# Fitting a minibinder to a nuclear transport factor 2 family protein

The site on this nuclear transport factor 2 family protein, from an unclassified Saccharopolyspora, poses a problem of mixed chemistry. Aromatic and aliphatic side chains lie among charged groups and the polar backbone of β-strands. A binder must cover nonpolar surface while compensating the polar groups from which it strips water.

Target sequence: MTDSAQQQIQDVLNAYARACDTRDFDKLAQLVTDDVEIEREDGVHRGKEAFLRVYHQLLGDPEVWSKHLIVNVDVRVDGDSAEVASYFQAPMDKDGQGTIVFGEYADRFRRIDGRWWLSRKGIRIQRIFRADVLR

Starting minibinder, 71 residues: DEELREELVRRAKEYLTSGDYEKFEEVLDEAQRRFGADELLRIARSFEGVDLSDPRARRYFDAVARAESAL

The predicted pose of the binder on its target:
Amino acid sequence: MTDSAQQQIQDVLNAYARACDTRDFDKLAQLVTDDVEIEREDGVHRGKEAFLRVYHQLLGDPEVWSKHLIVNVDVRVDGDSAEVASYFQAPMDKDGQGTIVFGEYADRFRRIDGRWWLSRKGIRIQRIFRADVLR
Amino acid sequence: DEELREELVRRAKEYLTSGDYEKFEEVLDEAQRRFGADELLRIARSFEGVDLSDPRARRYFDAVARAESAL
Repeated sequence: MTDSAQQQIQDVLNAYARACDTRDFDKLAQLVTDDVEIEREDGVHRGKEAFLRVYHQLLGDPEVWSKHLIVNVDVRVDGDSAEVASYFQAPMDKDGQGTIVFGEYADRFRRIDGRWWLSRKGIRIQRIFRADVLR
Repeated sequence: DEELREELVRRAKEYLTSGDYEKFEEVLDEAQRRFGADELLRIARSFEGVDLSDPRARRYFDAVARAESAL
């Protein structure tokens, strides 16, 4: 039975979130196209090397606990490409100092050799909350 | 609206330097309302190297800096 585009894309998003939380940059590299882009508030970073450098830089502190939670995924397929919108939240904790982010992803995916790959990650942070983490 | 963004940063630095922490917070609230929480990331980066001895300001920007890991 062949998985739908929606299910395959959901599987990639789940793997992406886990890779971020476990700092598995090799796995992250296996989910993206060679020409992948990431768009953040500071602009667009193009190519797999530049993409991964953002993640190495910003996920570099192993003492930060996080869970990236991607929900309300809306997949719009057009041939071998897809526009994928989702909500995300990311609770984070370091030393009992909690931060909770809510935002949206505006992603693009491409199908290459029967598999769906992330080709652009668009990140818009919309709310930042502080939280005291119970001990 | 790049001029407004730059003015908000300048005002935030001036208020924090002068010790007017209520107005500092009001500027950050205005920035967030007008441009979204992403603007707080830009503002936090512009305070790199600025003395944040006030614990309220430090706690504020520590939380914003941690939000950079939301990818």

All structures and binding effects described here come from computation rather than measurement. Each variant is made from the best design so far, called the incumbent, and compared with it.

## R66A/E68A/A70S

Near the binder's C-terminus, Arg66 grazes the target around Met92, Glu68 pairs with target Arg40, and Ala70 rests on target Val101. Relative to the incumbent, these edits seem to disfavor the modelled complex. Binder Ser70 hydrogen-bonds to target His68, but neighboring Ser69 loses its bonds to target Leu58 and His68, possibly a poor exchange.

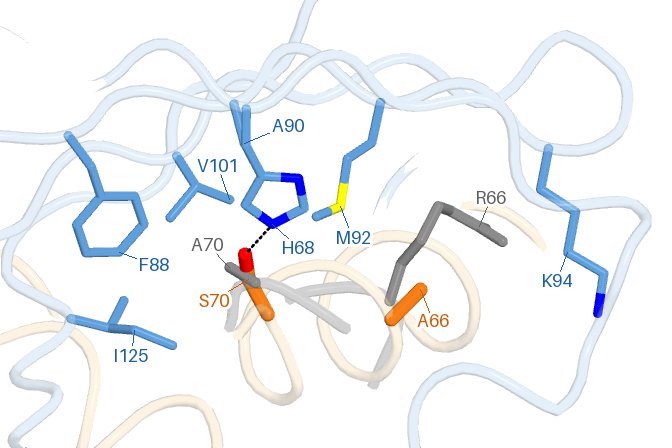
A70S and R66A near target His68, Met92 and Val101, with old side chains gray, new ones orange and target residues blue. The close-ups each come from a single predicted structure, whose polar contacts are dashed; the text follows the consensus of the predictions, so the two can differ.

## L71M

The binder's terminal Leu71 nestles against target Tyr55, Leu58, Leu59 and Ile123, while its backbone hydrogen-bonds to Tyr16, His68 and Tyr105. L71M makes predicted binding weaker. Methionine reaches target Arg40 but gives up Tyr55, Leu59 and the His68 bond, suggesting that branched leucine fills this pocket better than a flexible, unbranched chain.

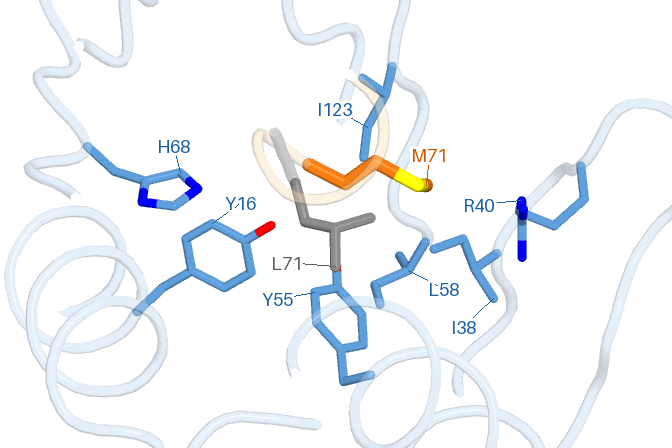
L71M among target Tyr16, Arg40, Tyr55, Leu58, His68 and Ile123.

## A63V/E68P/A70E

Binder Ala63 contacts target Thr99 and Arg130, while binder Glu68 and Ala70 meet target Arg40 and Val101, respectively. These edits are expected to make the binder far inferior to the incumbent. No reliable complex emerges. Proline may distort helix 4, or glutamate may be costly to bury against valine.

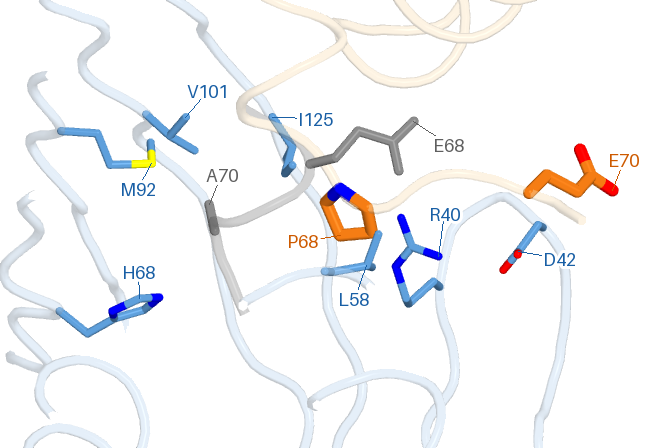
A70E and E68P laid onto the incumbent's pose, near target Arg40, His68 and Val101.

## R59E/A67I/L71F

Binder Arg59 forms a salt bridge with target Asp132, binder Ala67 touches target Ile128, and binder Leu71 occupies the pocket. Relative to the incumbent, the edits are predicted to strongly disfavor complex formation. The binder's placement becomes uncertain, perhaps because the two enlarged hydrophobic side chains crowd the site.

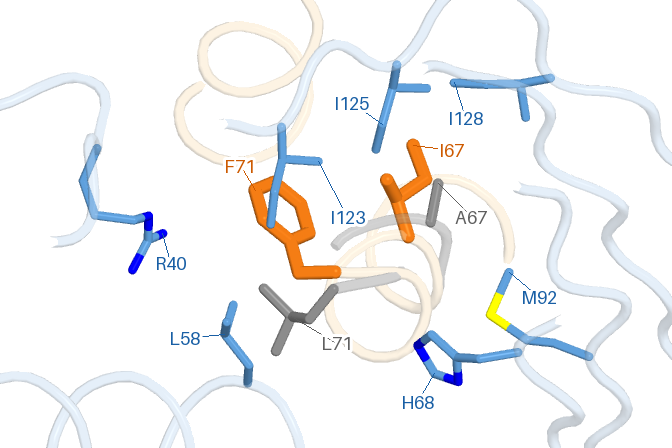
L71F and A67I with target Leu58, His68, Ile123 and Ile128.

## A37I/R59Q/Y60F

Ala37, in binder helix 3, lies along the target strand from Ile125 to Ile128. Binder Arg59 pairs with target Asp132, and binder Tyr60 brushes target Arg130. The edits make computed binding weaker. Isoleucine keeps only target Ile128, glutamine trades the salt bridge for a hydrogen bond to Arg130, and phenylalanine finds no lasting partner. Bulk at position 37 may hold the helix off the strand.

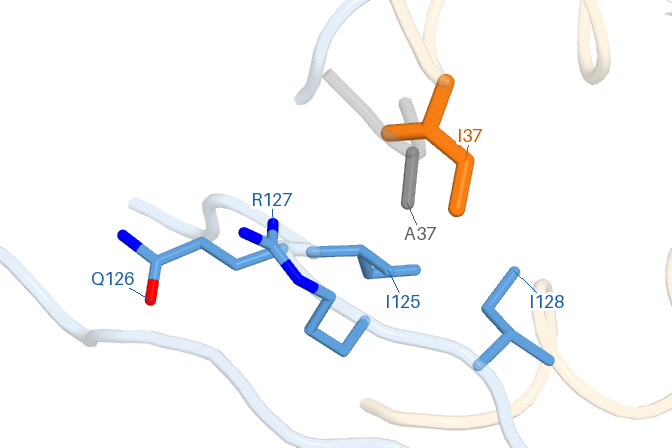
A37I beside target Ile125, Gln126, Arg127 and Ile128.

## K23R

Lys23, in binder helix 2, has no persistent target contact. In predicted binding, K23R leaves the binder on par with the incumbent. Arginine preserves the charge and also stays off the interface. A salt bridge appears between binder Asp29 and target Arg130 without evident benefit, and the edit is not kept.

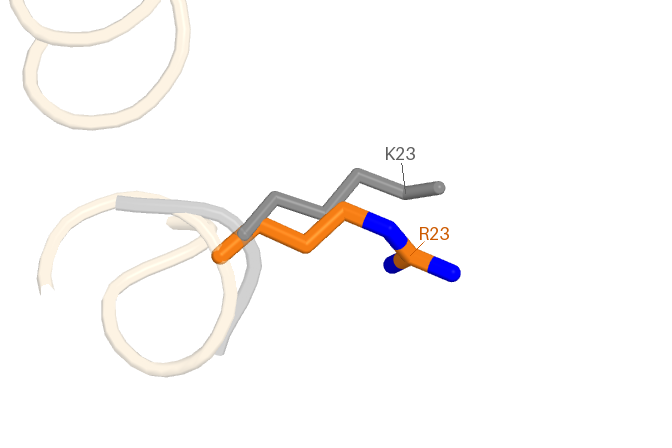
K23R with the old binder laid onto the new pose and no target residue close enough to draw.

## R66H

Arg66, in binder helix 4, skims target Val64, Met92, Lys94, Gln97 and Thr99. Relative to the incumbent, R66H seems to disfavor the modelled complex. Histidine settles against target Gln97 and Thr99 and hydrogen-bonds to the latter. Engaging only this polar side of the patch may not repay the cost of desolvation.

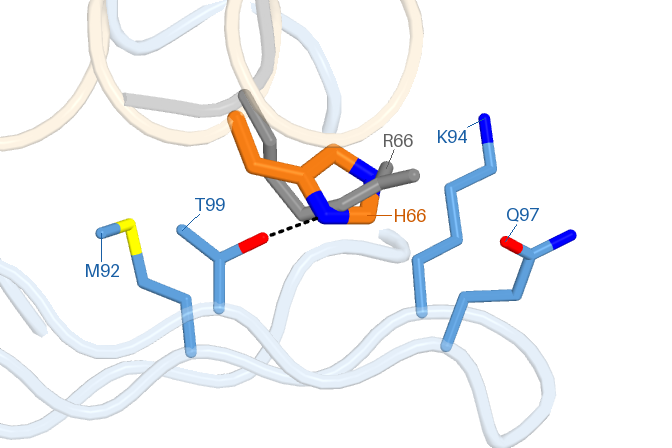
R66H near target Met92, Lys94, Gln97 and Thr99.

## Y60W

Binder Tyr60 makes only glancing contact with target Arg130. Y60W makes predicted binding essentially no different. Tryptophan touches the same residue just as lightly, so its larger ring probably buries little extra surface. Tyrosine stays.

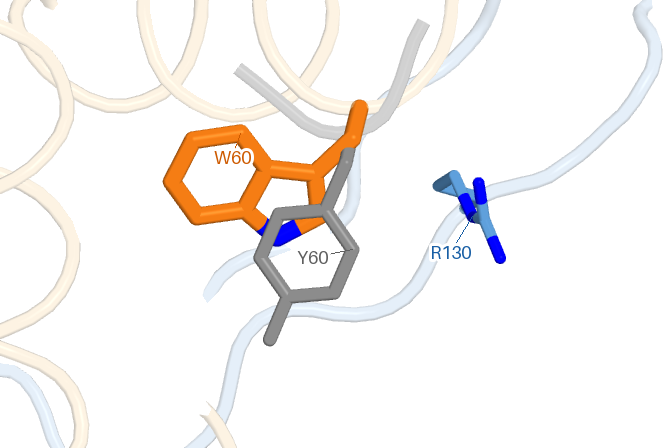
Y60W beside target Arg130.

## R42Y

Arg42, in binder helix 3, donates a hydrogen bond to the backbone of target Glu41. R42Y is expected to make the binder inferior to the incumbent. Tyrosine holds no stable contact, presumably because its rigid ring cannot place a donor where flexible arginine can.

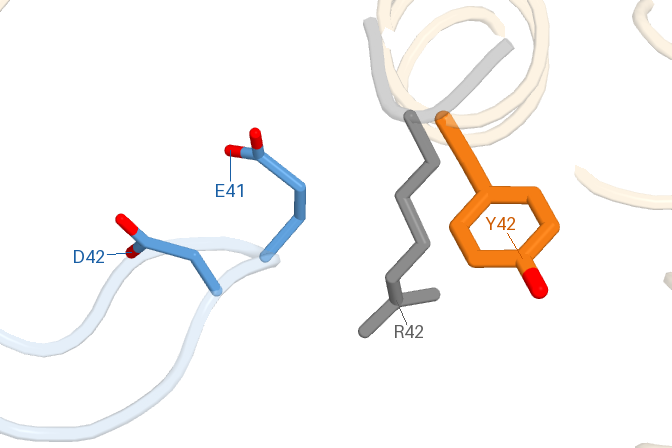
R42Y near target Glu41 and Asp42.

## R59E/R66A/E68A

Binder Arg59 and Glu68 form salt bridges with target Asp132 and Arg40, while binder Arg66 skims its patch. Relative to the incumbent, the edits are predicted to disfavor complex formation. Binder Glu59 now meets target Gln97, Ala68 bonds through its backbone to target Arg40, and Ala66 scarcely reaches target Val64 and Met92. Binder Ala37 also loses target Gln126 and Arg127, so the cost may be spread across the interface.

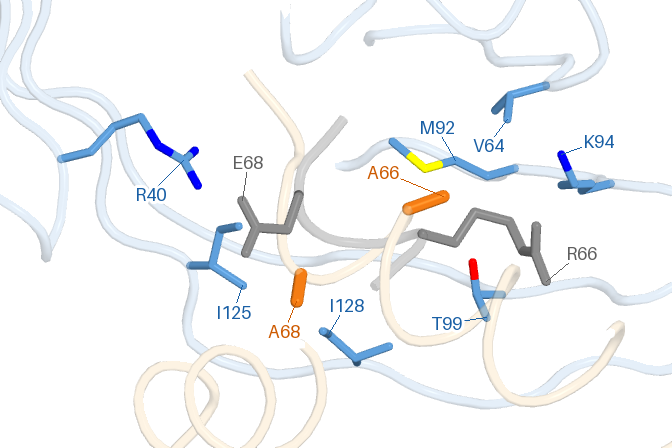
R66A and E68A with target Arg40, Val64, Met92 and Thr99.

## Q32I

Gln32, in binder helix 2, lightly touches target Arg127 and Ile128. Q32I makes predicted binding much weaker, and no dependable binding geometry remains. Such light contact hardly explains the loss, although β-branched isoleucine suits helices less well and lacks glutamine's hydrogen-bonding amide.

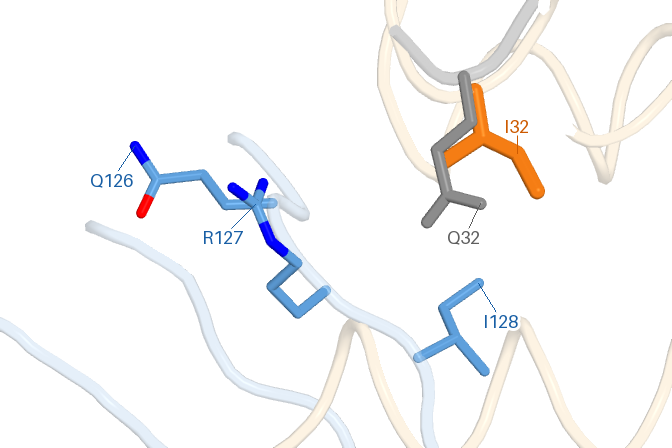
Q32I laid onto the incumbent's pose beside target Gln126, Arg127 and Ile128.

## G36Y/D38L/S69H

Gly36 sits in a binder loop without a target partner. Binder Asp38 pairs with target Arg124 and bonds to the Ile125 backbone, while binder Ser69 bonds to target Leu58 and His68. The edits are expected to make the binder far inferior to the incumbent. The complex cannot be modelled with confidence, plausibly because two small polar anchors are replaced at once.

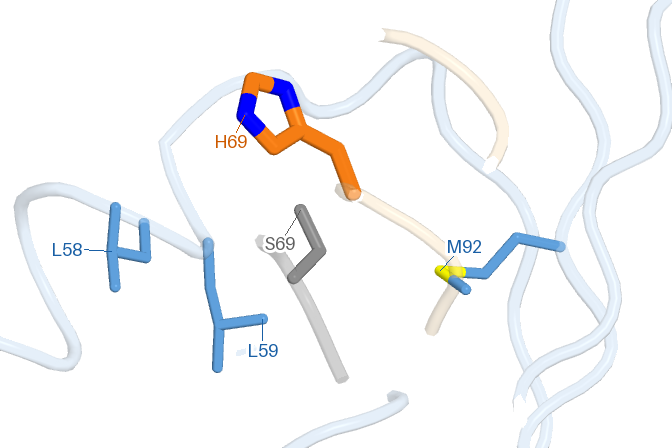
S69H laid onto the incumbent's pose near target Leu58, Leu59 and Met92.

## G36S/R45M/R66A

Binder Arg45 forms a salt bridge with target Glu41, whereas binder Gly36 and Arg66 offer little or no contact. Relative to the incumbent, the edits are computed to strongly disfavor complex formation. No trustworthy arrangement is found. Losing the charge pair or restricting the glycine loop could contribute.

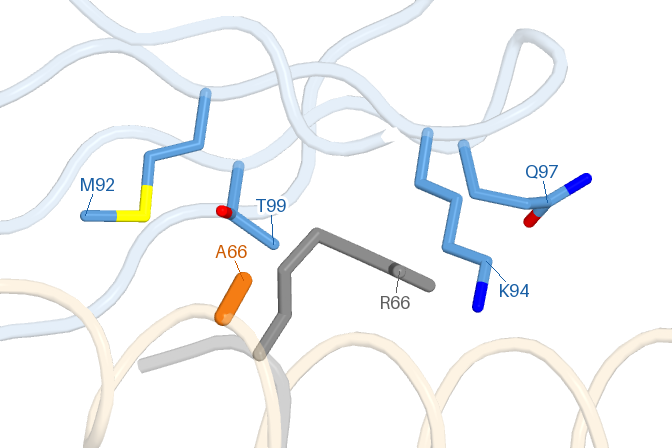
R66A with target Met92, Lys94, Gln97 and Thr99.

## A37G/E39L/R66L

In the incumbent, still the starting design, Ala37 lies against the target strand, Glu39 has no regular partner, and Arg66 only skims its patch. The edits make predicted binding much stronger, and this variant becomes the incumbent.

Binder Gly37 forms backbone-to-backbone hydrogen bonds with target Ile125 and Gln126, probably because removing the methyl group allows a closer approach. Binder Leu66 lies firmly against target Val64, Met92, Lys94, Gln97 and Thr99, whose side-chain carbons should suit an aliphatic partner. Binder Leu39 stays off the target, while binder Gln32 and Leu40 gain contacts with target Arg127 and Ile128, respectively. No single edit can be given the credit.

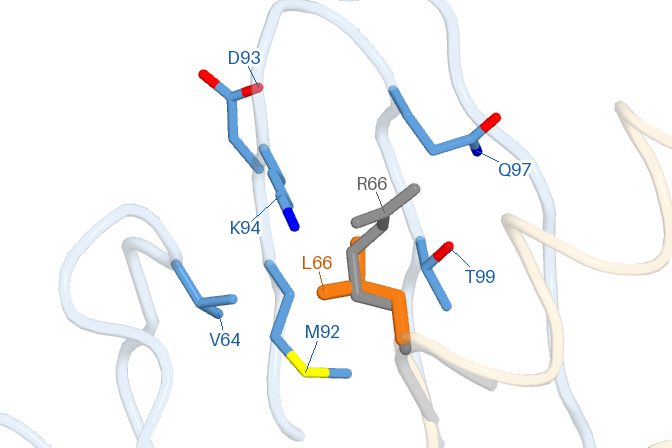
R66L among target Val64, Met92, Asp93, Lys94, Gln97 and Thr99.

## D51P

Asp51 lies in a binder loop with no sustained target contact. D51P is expected to make the binder superior to the incumbent, and it is carried forward. Proline does not engage the target either, so contacts do not explain the gain. It may stiffen the loop preceding helix 4.

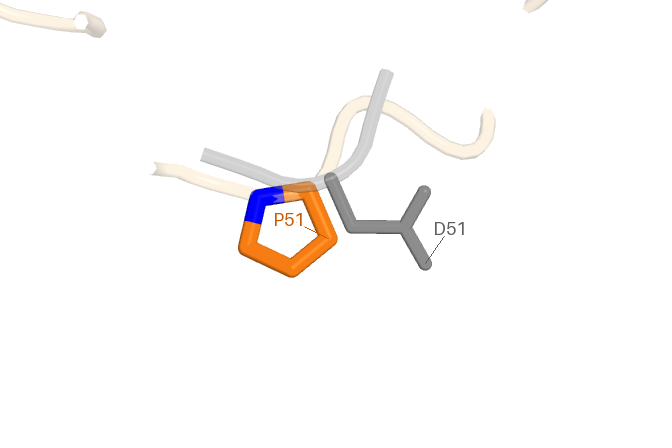
D51P, with no target residue near enough to draw.

## E22D/V64A/E68K

The binder's Glu22 and Val64 lack target partners, while its Glu68 pairs with target Arg40. Relative to the incumbent, the edits seem to strongly disfavor the modelled complex. Lysine only grazes target Arg40 and Leu58, and binder Ala63 and Leu66 lose target Thr99 and Gln97, respectively. The two shortened side chains remain off the interface but may weaken the binder's own fold.

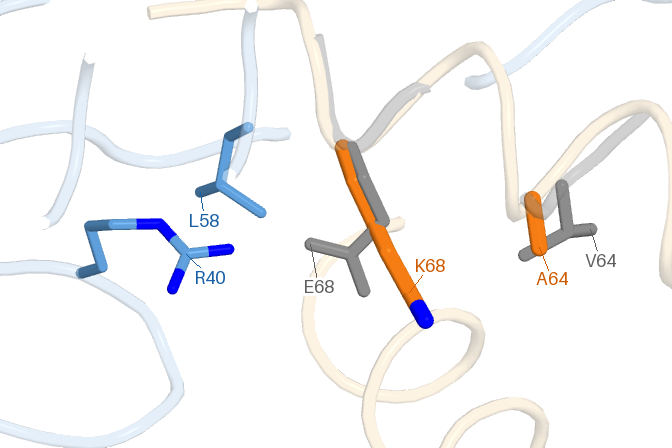
E68K and V64A with target Arg40 and Leu58.

## L41F/R45M/E68S

Binder Leu41 brushes target Arg40, Glu41, Ile125 and Ile128, while binder Arg45 and Glu68 pair with target Glu41 and Arg40. The edits make computed binding much weaker. Phenylalanine presses on both isoleucines and serine's backbone bonds to target Arg40, but both salt bridges vanish, along with hydrogen bonds from binder Ala63 and Ser69. This second large loss involving R45M suggests, without isolating it, that Arg45 matters.

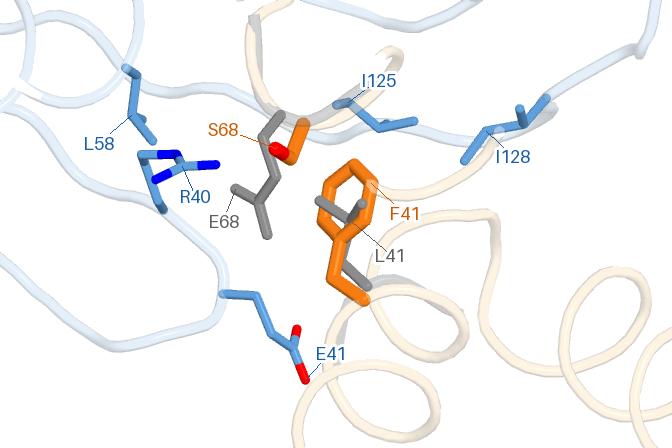
L41F and E68S near target Arg40, Glu41, Ile125 and Ile128.

## Q32A

Binder Gln32 now lies against target Arg127, bonds to it through its own backbone, and hydrogen-bonds to the backbone of target Ile128. In predicted binding, Q32A makes the binder inferior to the incumbent. Alanine retains none of these contacts, which suggests that glutamine's reach and amide help secure the strand.

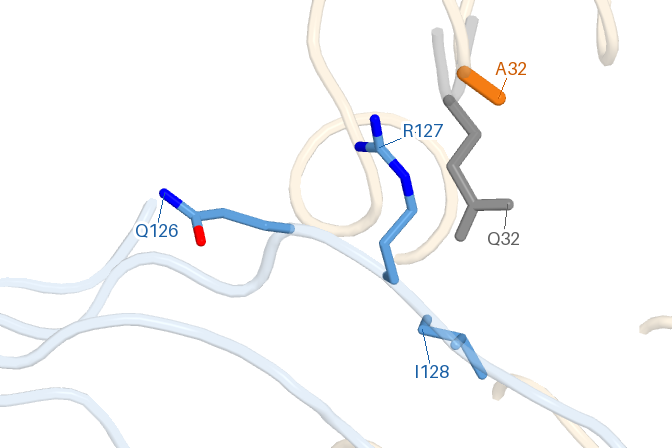
Q32A beside target Gln126, Arg127 and Ile128.

## E30F/F61M/E68K

Binder Glu30 and Phe61 have no lasting target contacts, and binder Glu68 pairs with target Arg40. Relative to the incumbent, the edits are predicted to favor complex formation, and all are kept. Phenylalanine and methionine stay off the interface, while lysine merely brushes target Arg40 and Leu58. The contacts leave the gain unexplained, but the salt bridge appears dispensable here, so the earlier loss with E68K may reflect its companion edits.

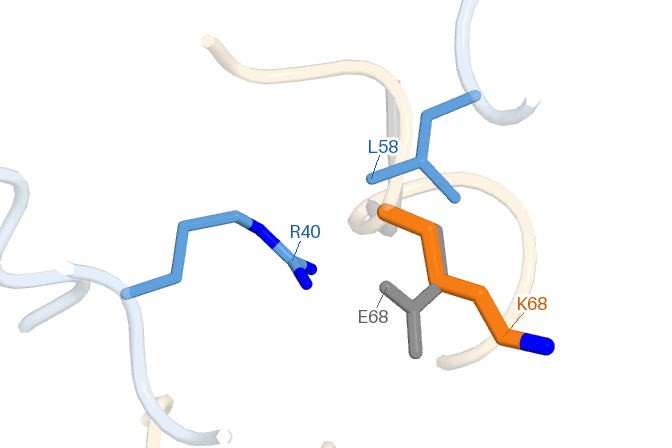
E68K beside target Arg40 and Leu58.

## The design carrying E30F/A37G/E39L/D51P/F61M/R66L/E68K

This incumbent is the best design overall. It has a confidently modelled interface and is predicted to bind far better than the starting design.

Final sequence: DEELREELVRRAKEYLTSGDYEKFEEVLDFAQRRFGGDLLLRIARSFEGVPLSDPRARRYMDAVALAKSAL

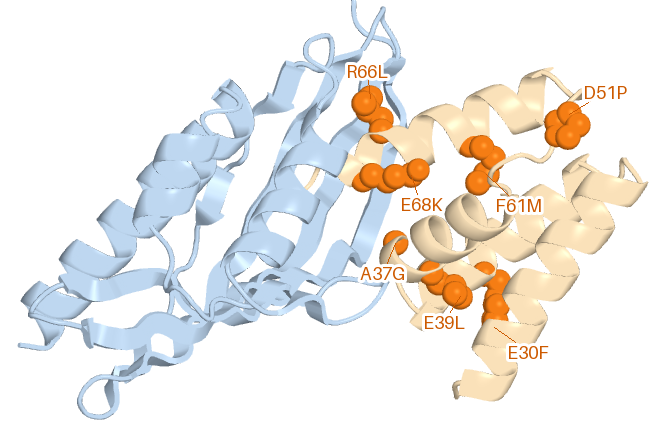
The final complex, with the target pale blue, the binder pale orange and side chains that differ from the start as orange spheres.

## What this target wants from a binder

The predictions favor aliphatic anchors supported by hydrogen bonds to backbone. Binder Leu71 fills the pocket formed by target Tyr55, Leu58, Leu59 and Ile123, and binder Leu66 covers the patch around target Met92. Nearby, the binder's small Ala63, Ala67, Ser69 and Ala70 fit closely. Along the target strand from Arg124 to Ile128, the favored binder offers an amide at Gln32, an unobstructed backbone at Gly37, a short polar side chain at Asp38 and nonpolar surface at Leu40. Arginine is preferred at binder positions 42 and 45, near target Glu41.

Single edits argue against methionine at binder position 71, histidine at 66, tyrosine at 42, and alanine or isoleucine at 32. Combined edits warn, less specifically, against bulk at the small interface positions, proline within helix 4, and removal of the charge at position 45.